Minibinder mutants against a Bacillales GNAT family acetyltransferase

The target is an acetyltransferase (GNAT) family protein from Bacillales.

Target sequence: MITINQVTDPQEIELLFEAYRAFYDQVPTEAARQFLHDRITQGESVALVMKDSGMPIGFVQLYPVFSSLQCQKAFILNDMYMTAAYRNKGLGEQLLQEVFRFAKAQGACYVTLETMPTNAPAKALYKKVGMVADMMQHYTKTL

Starting binder: DKFEELYEEFKEFGKKELEENGKTYAEVVEMAVEIFLKFQSPENEKLLIEIFEKFVEWLKEQK

All structures and binding outcomes here are computed predictions, and none comes from an experiment.

1. With E to D at position 34, E to G at 45 and E to G at 53, the binder is predicted to fall far short of its parent, the starting design. D34 loses the hydrogen bonds E34 makes to the target's A84 and A85 backbone, G53 loses the salt bridge to target R33, and G45 no longer grazes target Q11. Binder Y25 and A26 also leave target A22. Shorter reach and helix-loosening glycines probably outweigh new packing on target E14 and L15.

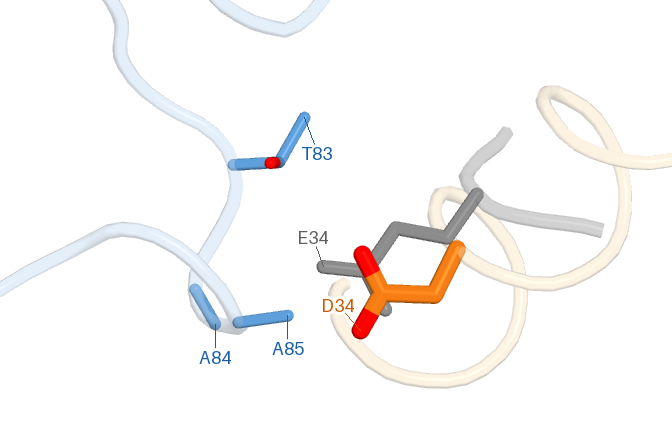
E to D at binder position 34 beside target T83, A84 and A85, with the old side chain gray, the new one orange and target residues blue. Dashes in these pictures mark polar contacts in a single prediction; a bond that most other predictions lack is treated as absent in the text.

2. Predicted affinity for E to R at 30, L to Y at 37 and E to D at 53: badly compromised. The mutant cannot be placed reliably, so explanations rest on the parent. There, binder E30 hydrogen-bonds to target Y81 and pairs with R87, which arginine would likely repel. Binder L37 nestles among target L15, L16, M55 and P56, where tyrosine may be too large.

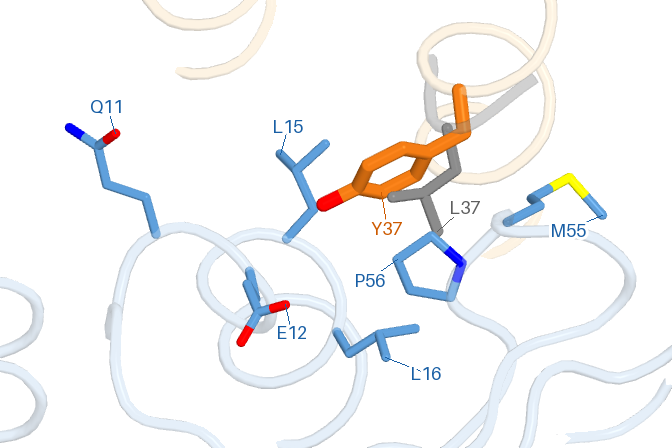
L to Y at binder position 37, overlaid on the parent's pose, near target L15, L16, M55 and P56.

3. Introducing L to Q at 37, F to L at 52 and E to D at 53 sharply lowers predicted affinity. No dependable pose emerges. Glutamine would bring a polar amide into the greasy patch around target L15 and L16, and leucine would shrink the binder's cover over target L15 and E18. D53 may fall short of target R33.

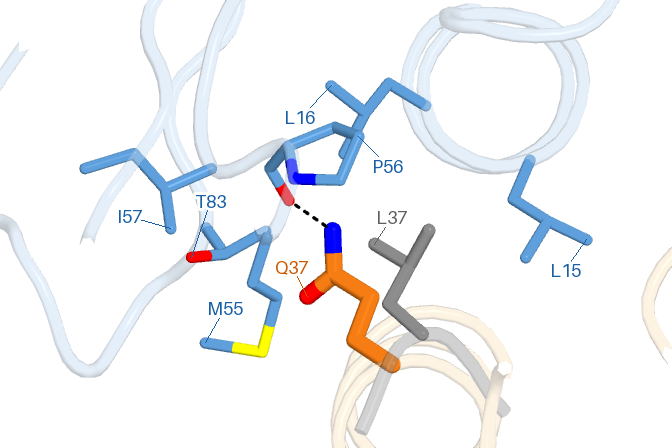
L to Q at binder position 37 among target L15, L16, M55 and P56.

4. Carrying E to K at 30, E to I at 34 and F to Y at 52, the binder is expected to trail the parent badly. Its position is unresolved. Lysine again sets a positive charge opposite target R87, a plausible cause. Isoleucine has no polar side chain for the target's A84 and A85 backbone, and tyrosine adds a hydroxyl near target L15.

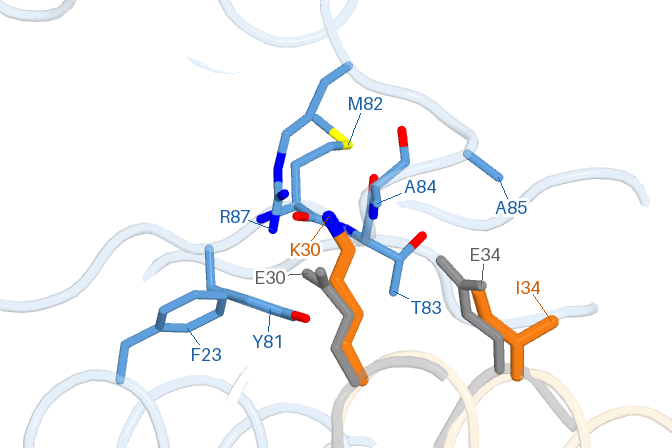
E to K at binder position 30 and E to I at 34, overlaid on the parent's pose, with target Y81, A84, A85 and R87.

5. The affinity forecast for A to I at 26, V to M at 33 and K to I at 38 is much poorer. In the parent's second helix, A26 sits against target A22 and F23, V33 against L15 and A19, and K38 just brushes M55. Larger side chains at 26 and 33 may hold the helix off the surface, though the mutant's pose is too uncertain to tell.

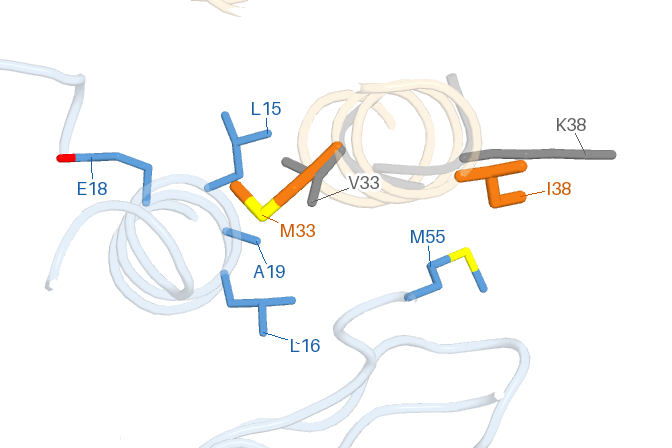
V to M at binder position 33 and K to I at 38, overlaid on the parent's pose, with target L15, A19 and M55.

6. Introducing Y to V at 25, V to F at 56 and K to N at 60 greatly weakens modelled binding. No trustworthy placement results. Valine cannot supply the hydrogen bond from binder Y25 to the target's Q26 backbone, and asparagine forfeits the salt bridge from binder K60 to target D25. F56 might also crowd target P28.

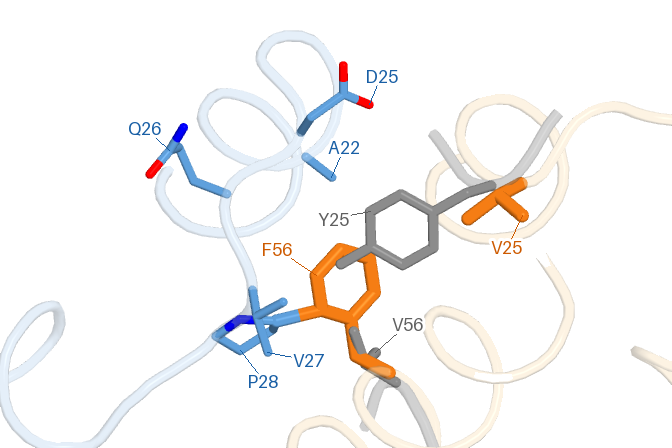
Y to V at binder position 25 and V to F at 56, with target A22, Q26 and P28.

7. With A to D at 26, E to P at 53 and V to P at 56, the binder should, by prediction, greatly underperform the parent. Docking is inconclusive. The prolines likely disrupt the binder's third helix where it meets target P28, while D26 would press a charge against nonpolar target A22 and F23.

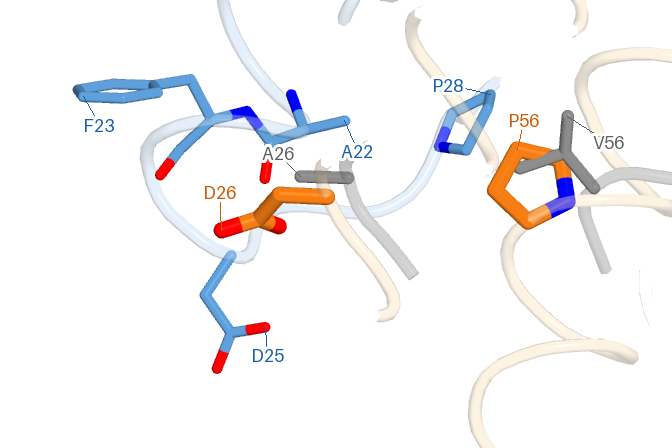
A to D at binder position 26 and V to P at 56, with target A22, F23 and P28.

8. Computed affinity for E to W at 30, E to K at 53 and K to M at 60: severely reduced. The mutant finds no clear seat. Each replacement removes the binder's half of a salt bridge, with target R87, R33 and D25 respectively, so lost charge pairing is a reasonable explanation. Tryptophan's bulk may add to it.

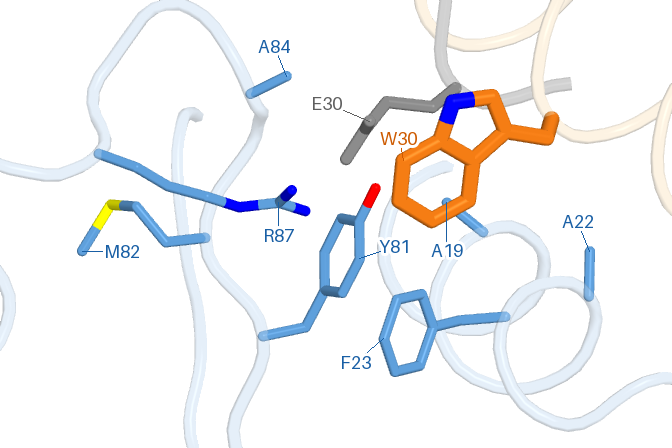
E to W at binder position 30 beside target F23, Y81 and R87.

9. Introducing E to D at 30, F to D at 36 and E to G at 53 cuts predicted affinity steeply. The pose is unreliable. D30 keeps the charge that suits target R87. F36 only skims target L15, but an aspartate there could unsettle the binder's own packing, and G53 gives up target R33. The effects cannot be separated.

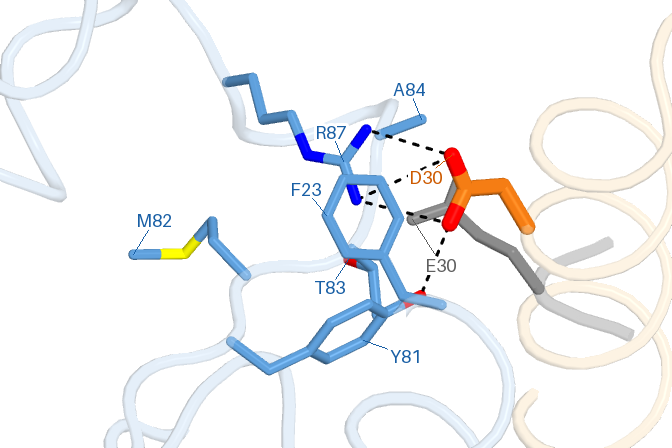
E to D at binder position 30 with target Y81, A84 and R87.

10. Given E to R at 30, F to L at 36 and V to M at 56, the binder is predicted to lag far behind the parent. No convincing complex forms. The other replacements stay hydrophobic, near target L15 and P28, so suspicion falls on the reversed charge facing target R87.

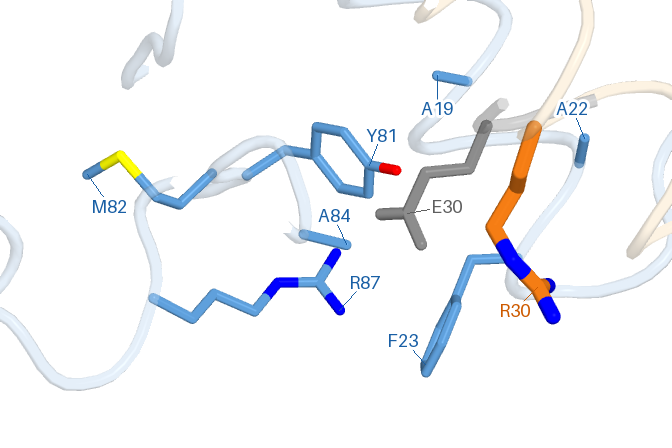
E to R at binder position 30 with target F23, Y81 and R87.

11. Expected affinity for E to I at 34, L to V at 37 and Q to F at 40: far lower. Placement is doubtful. Valine may not reach across the target's L15, L16, M55 and P56 patch, and both it and isoleucine suit a helix poorly. Binder Q40, in a loop, only grazes target L15 and offers little explanation.

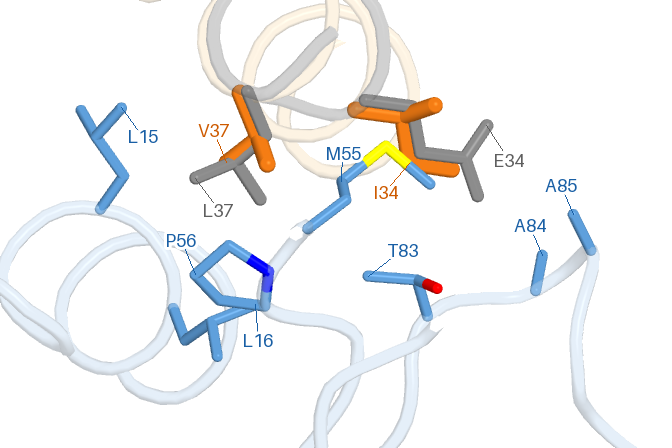
L to V at binder position 37 and E to I at 34, overlaid on the parent's pose, with target L15, L16, M55 and T83.

12. Introducing Y to L at 25, A to G at 26 and L to Q at 37 brings a large predicted loss of affinity. The binding mode is undetermined. Both ends of the binder's second helix probably suffer, with less to offer target A22, F23 and Q26 at one end and a polar group facing L15 and L16 at the other.

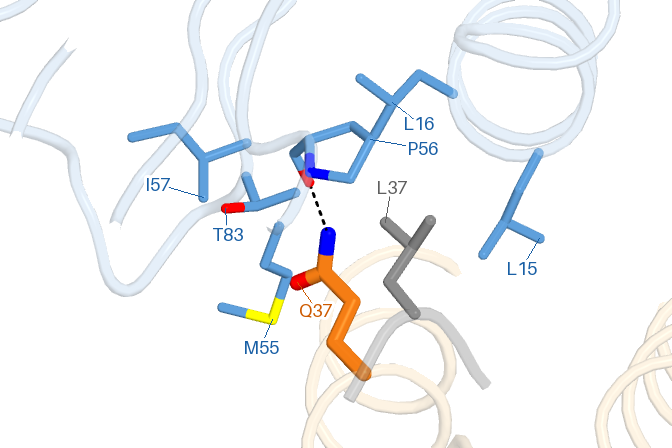
L to Q at binder position 37 near target L15, L16, M55 and P56.

13. With A to N at 26, E to A at 30 and E to R at 34, the binder is expected to do far worse than the parent. It has no settled pose. Alanine cannot bond to target Y81 or R87, asparagine may crowd target F23, and arginine's charge is likely a poor match for the target's A84 and A85 backbone amides.

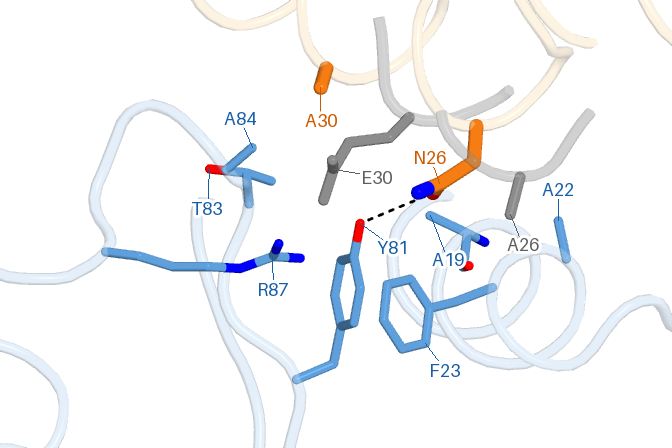
E to A at binder position 30 and A to N at 26, with target A22, F23, Y81 and R87.

14. Predicted affinity for E to D at 30, E to G at 34 and Q to R at 40: improved. Like E30, D30 engages target Y81 and R87, and it adds a hydrogen bond to the A84 backbone. G34 gives up its contacts, while R40 bonds to the target's Q11 backbone. Binder I49 gains packing on target L15, and F52 on P28. The bonds from E34 are thus dispensable here, and D30 alone seems unlikely to explain mutant 9. This mutant becomes the parent.

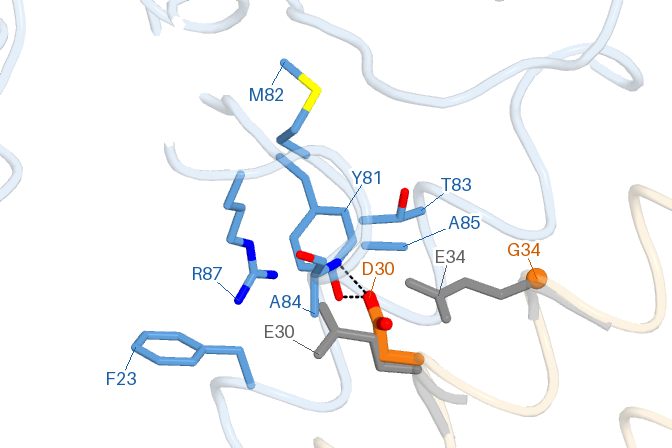
E to D at binder position 30 and E to G at 34, with target Y81, T83, A84 and R87.

15. Introducing D to S at 30, F to I at 36 and R to K at 40 lowers computed affinity drastically. S30 still bonds to target Y81 but loses R87, T83 and A84. K40 drops the bond to target Q11, and closer packing of I36 on target L15 does not compensate. A hydroxyl at 30 appears to be no substitute for a carboxylate.

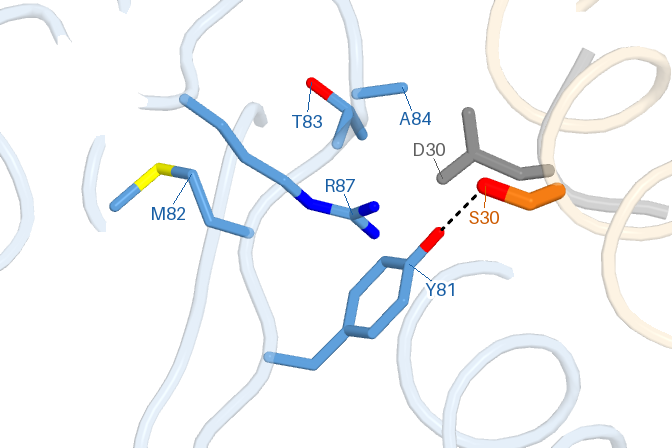
D to S at binder position 30 with target Y81, A84 and R87.

16. Bearing D to T at 30, F to N at 36 and F to Y at 52, the binder is predicted to fall well below the parent. The pose is ambiguous. Threonine cannot form the salt bridge to target R87, and the other replacements add polarity near target L15. Either could contribute.

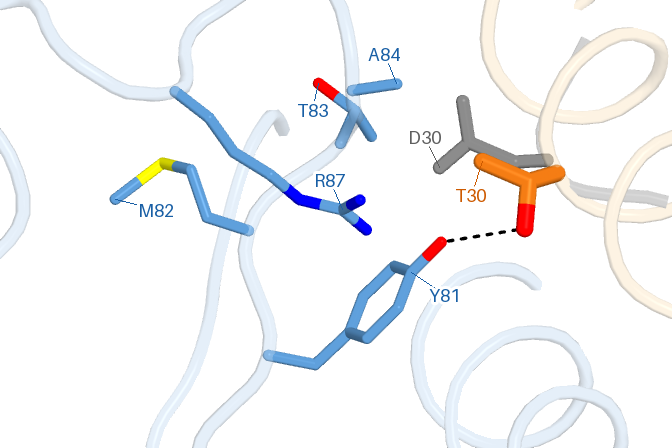
D to T at binder position 30 with target Y81, A84 and R87.

17. The affinity forecast for V to A at 29, V to L at 56 and E to I at 57 is better. L56 keeps target P28 and extends to E18, while I57 lightly meets V27 and P28. A29 eases away from target A19 and A22, and binder V33 now rests on A19 and Y81. D30 and R40 lose their backbone hydrogen bonds, so the gain plausibly comes from better nonpolar fit. This is the new parent.

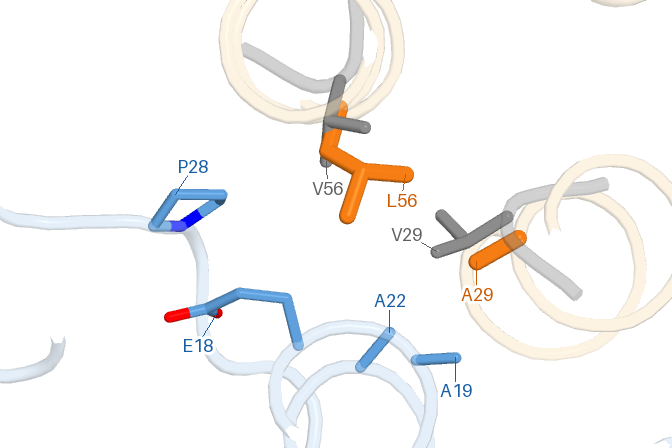
V to A at binder position 29 and V to L at 56, with target E18, A19, A22 and P28.

18. Introducing E to Q at 45, K to E at 46 and K to Q at 63 raises predicted affinity. E45 sits near the equally negative target D9, whereas neutral Q45 hydrogen-bonds to D9 and Q11. E46 only brushes target Q11 and R33, and Q63 skims D25. Trading repulsion for hydrogen bonds is the likeliest reason, though it is not tested alone. All three replacements carry forward.

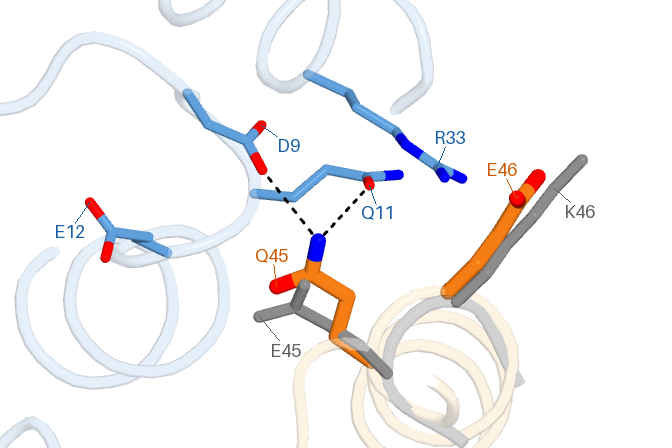
E to Q at binder position 45 and K to E at 46, with target D9, Q11 and R33.

19. With V to L at 33, F to L at 39 and I to L at 49, the binder is expected to underperform the parent by a wide margin. L33 reaches further, to target L16 and T83, but binder L37 loses L16 and R40 loses P56. L49 keeps target E14 but leaves Q11 and L15, and binder Q45 loses its bond to D9. The larger residue at 33 may displace its neighbours. Position 39 stays off the target, so contacts cannot explain its role.

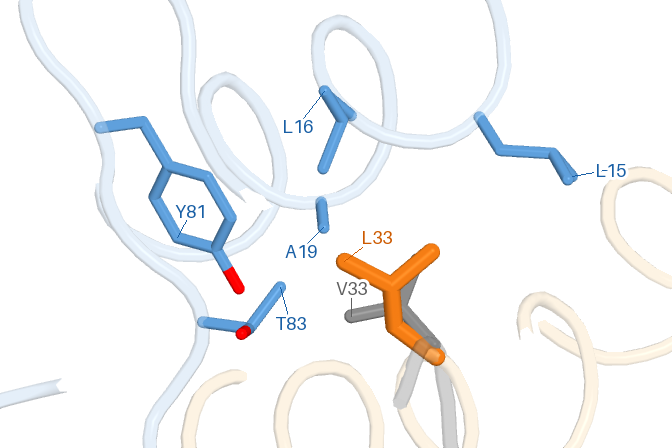
V to L at binder position 33 among target L15, L16, A19, Y81 and T83.

The best design is mutant 18, which includes the replacements from mutants 14 and 17. Its modelled interface is confident, and it is predicted to bind far better than the start.

Final binder: DKFEELYEEFKEFGKKELEENGKTYAEVADMAVGIFLKFRSPENQELLIEIFEKFLIWLKEQQ

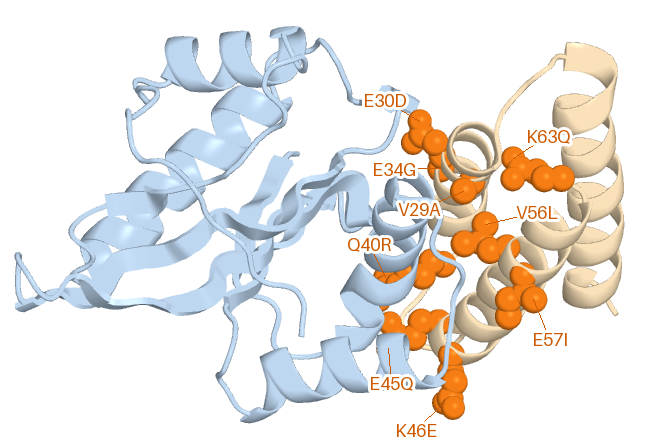
The final complex, with the target pale blue, the binder pale orange and side chains that differ from the start as orange spheres.

Because replacements always come in groups, preferences at single positions are inferences. The predictions favor a carboxylate at binder position 30, facing target Y81 and R87. Every mutant with a positive or neutral residue there fares much worse.

They also favor closely fitted hydrophobic residues around target L15: binder V33, I49, F52 and L37, which also covers target L16, M55 and P56. Binder position 26 suits alanine against target F23, and leucine at 56 spans target E18 and P28. Around the edge, the favored binder residues are Y25 for the target's Q26 backbone, a neutral amide at 45 for D9 and Q11, and lysine at 60 for D25. Positions 29 and 34 can be small.

The predictions argue against extra bulk at 26 or 33, polar or smaller residues at 37, an acid beside target D9, and proline in the third helix. No mutant replacing binder E53 improves, although in the final design it lies against target P28 and near the like-charged E14 and E18, so its role remains uncertain.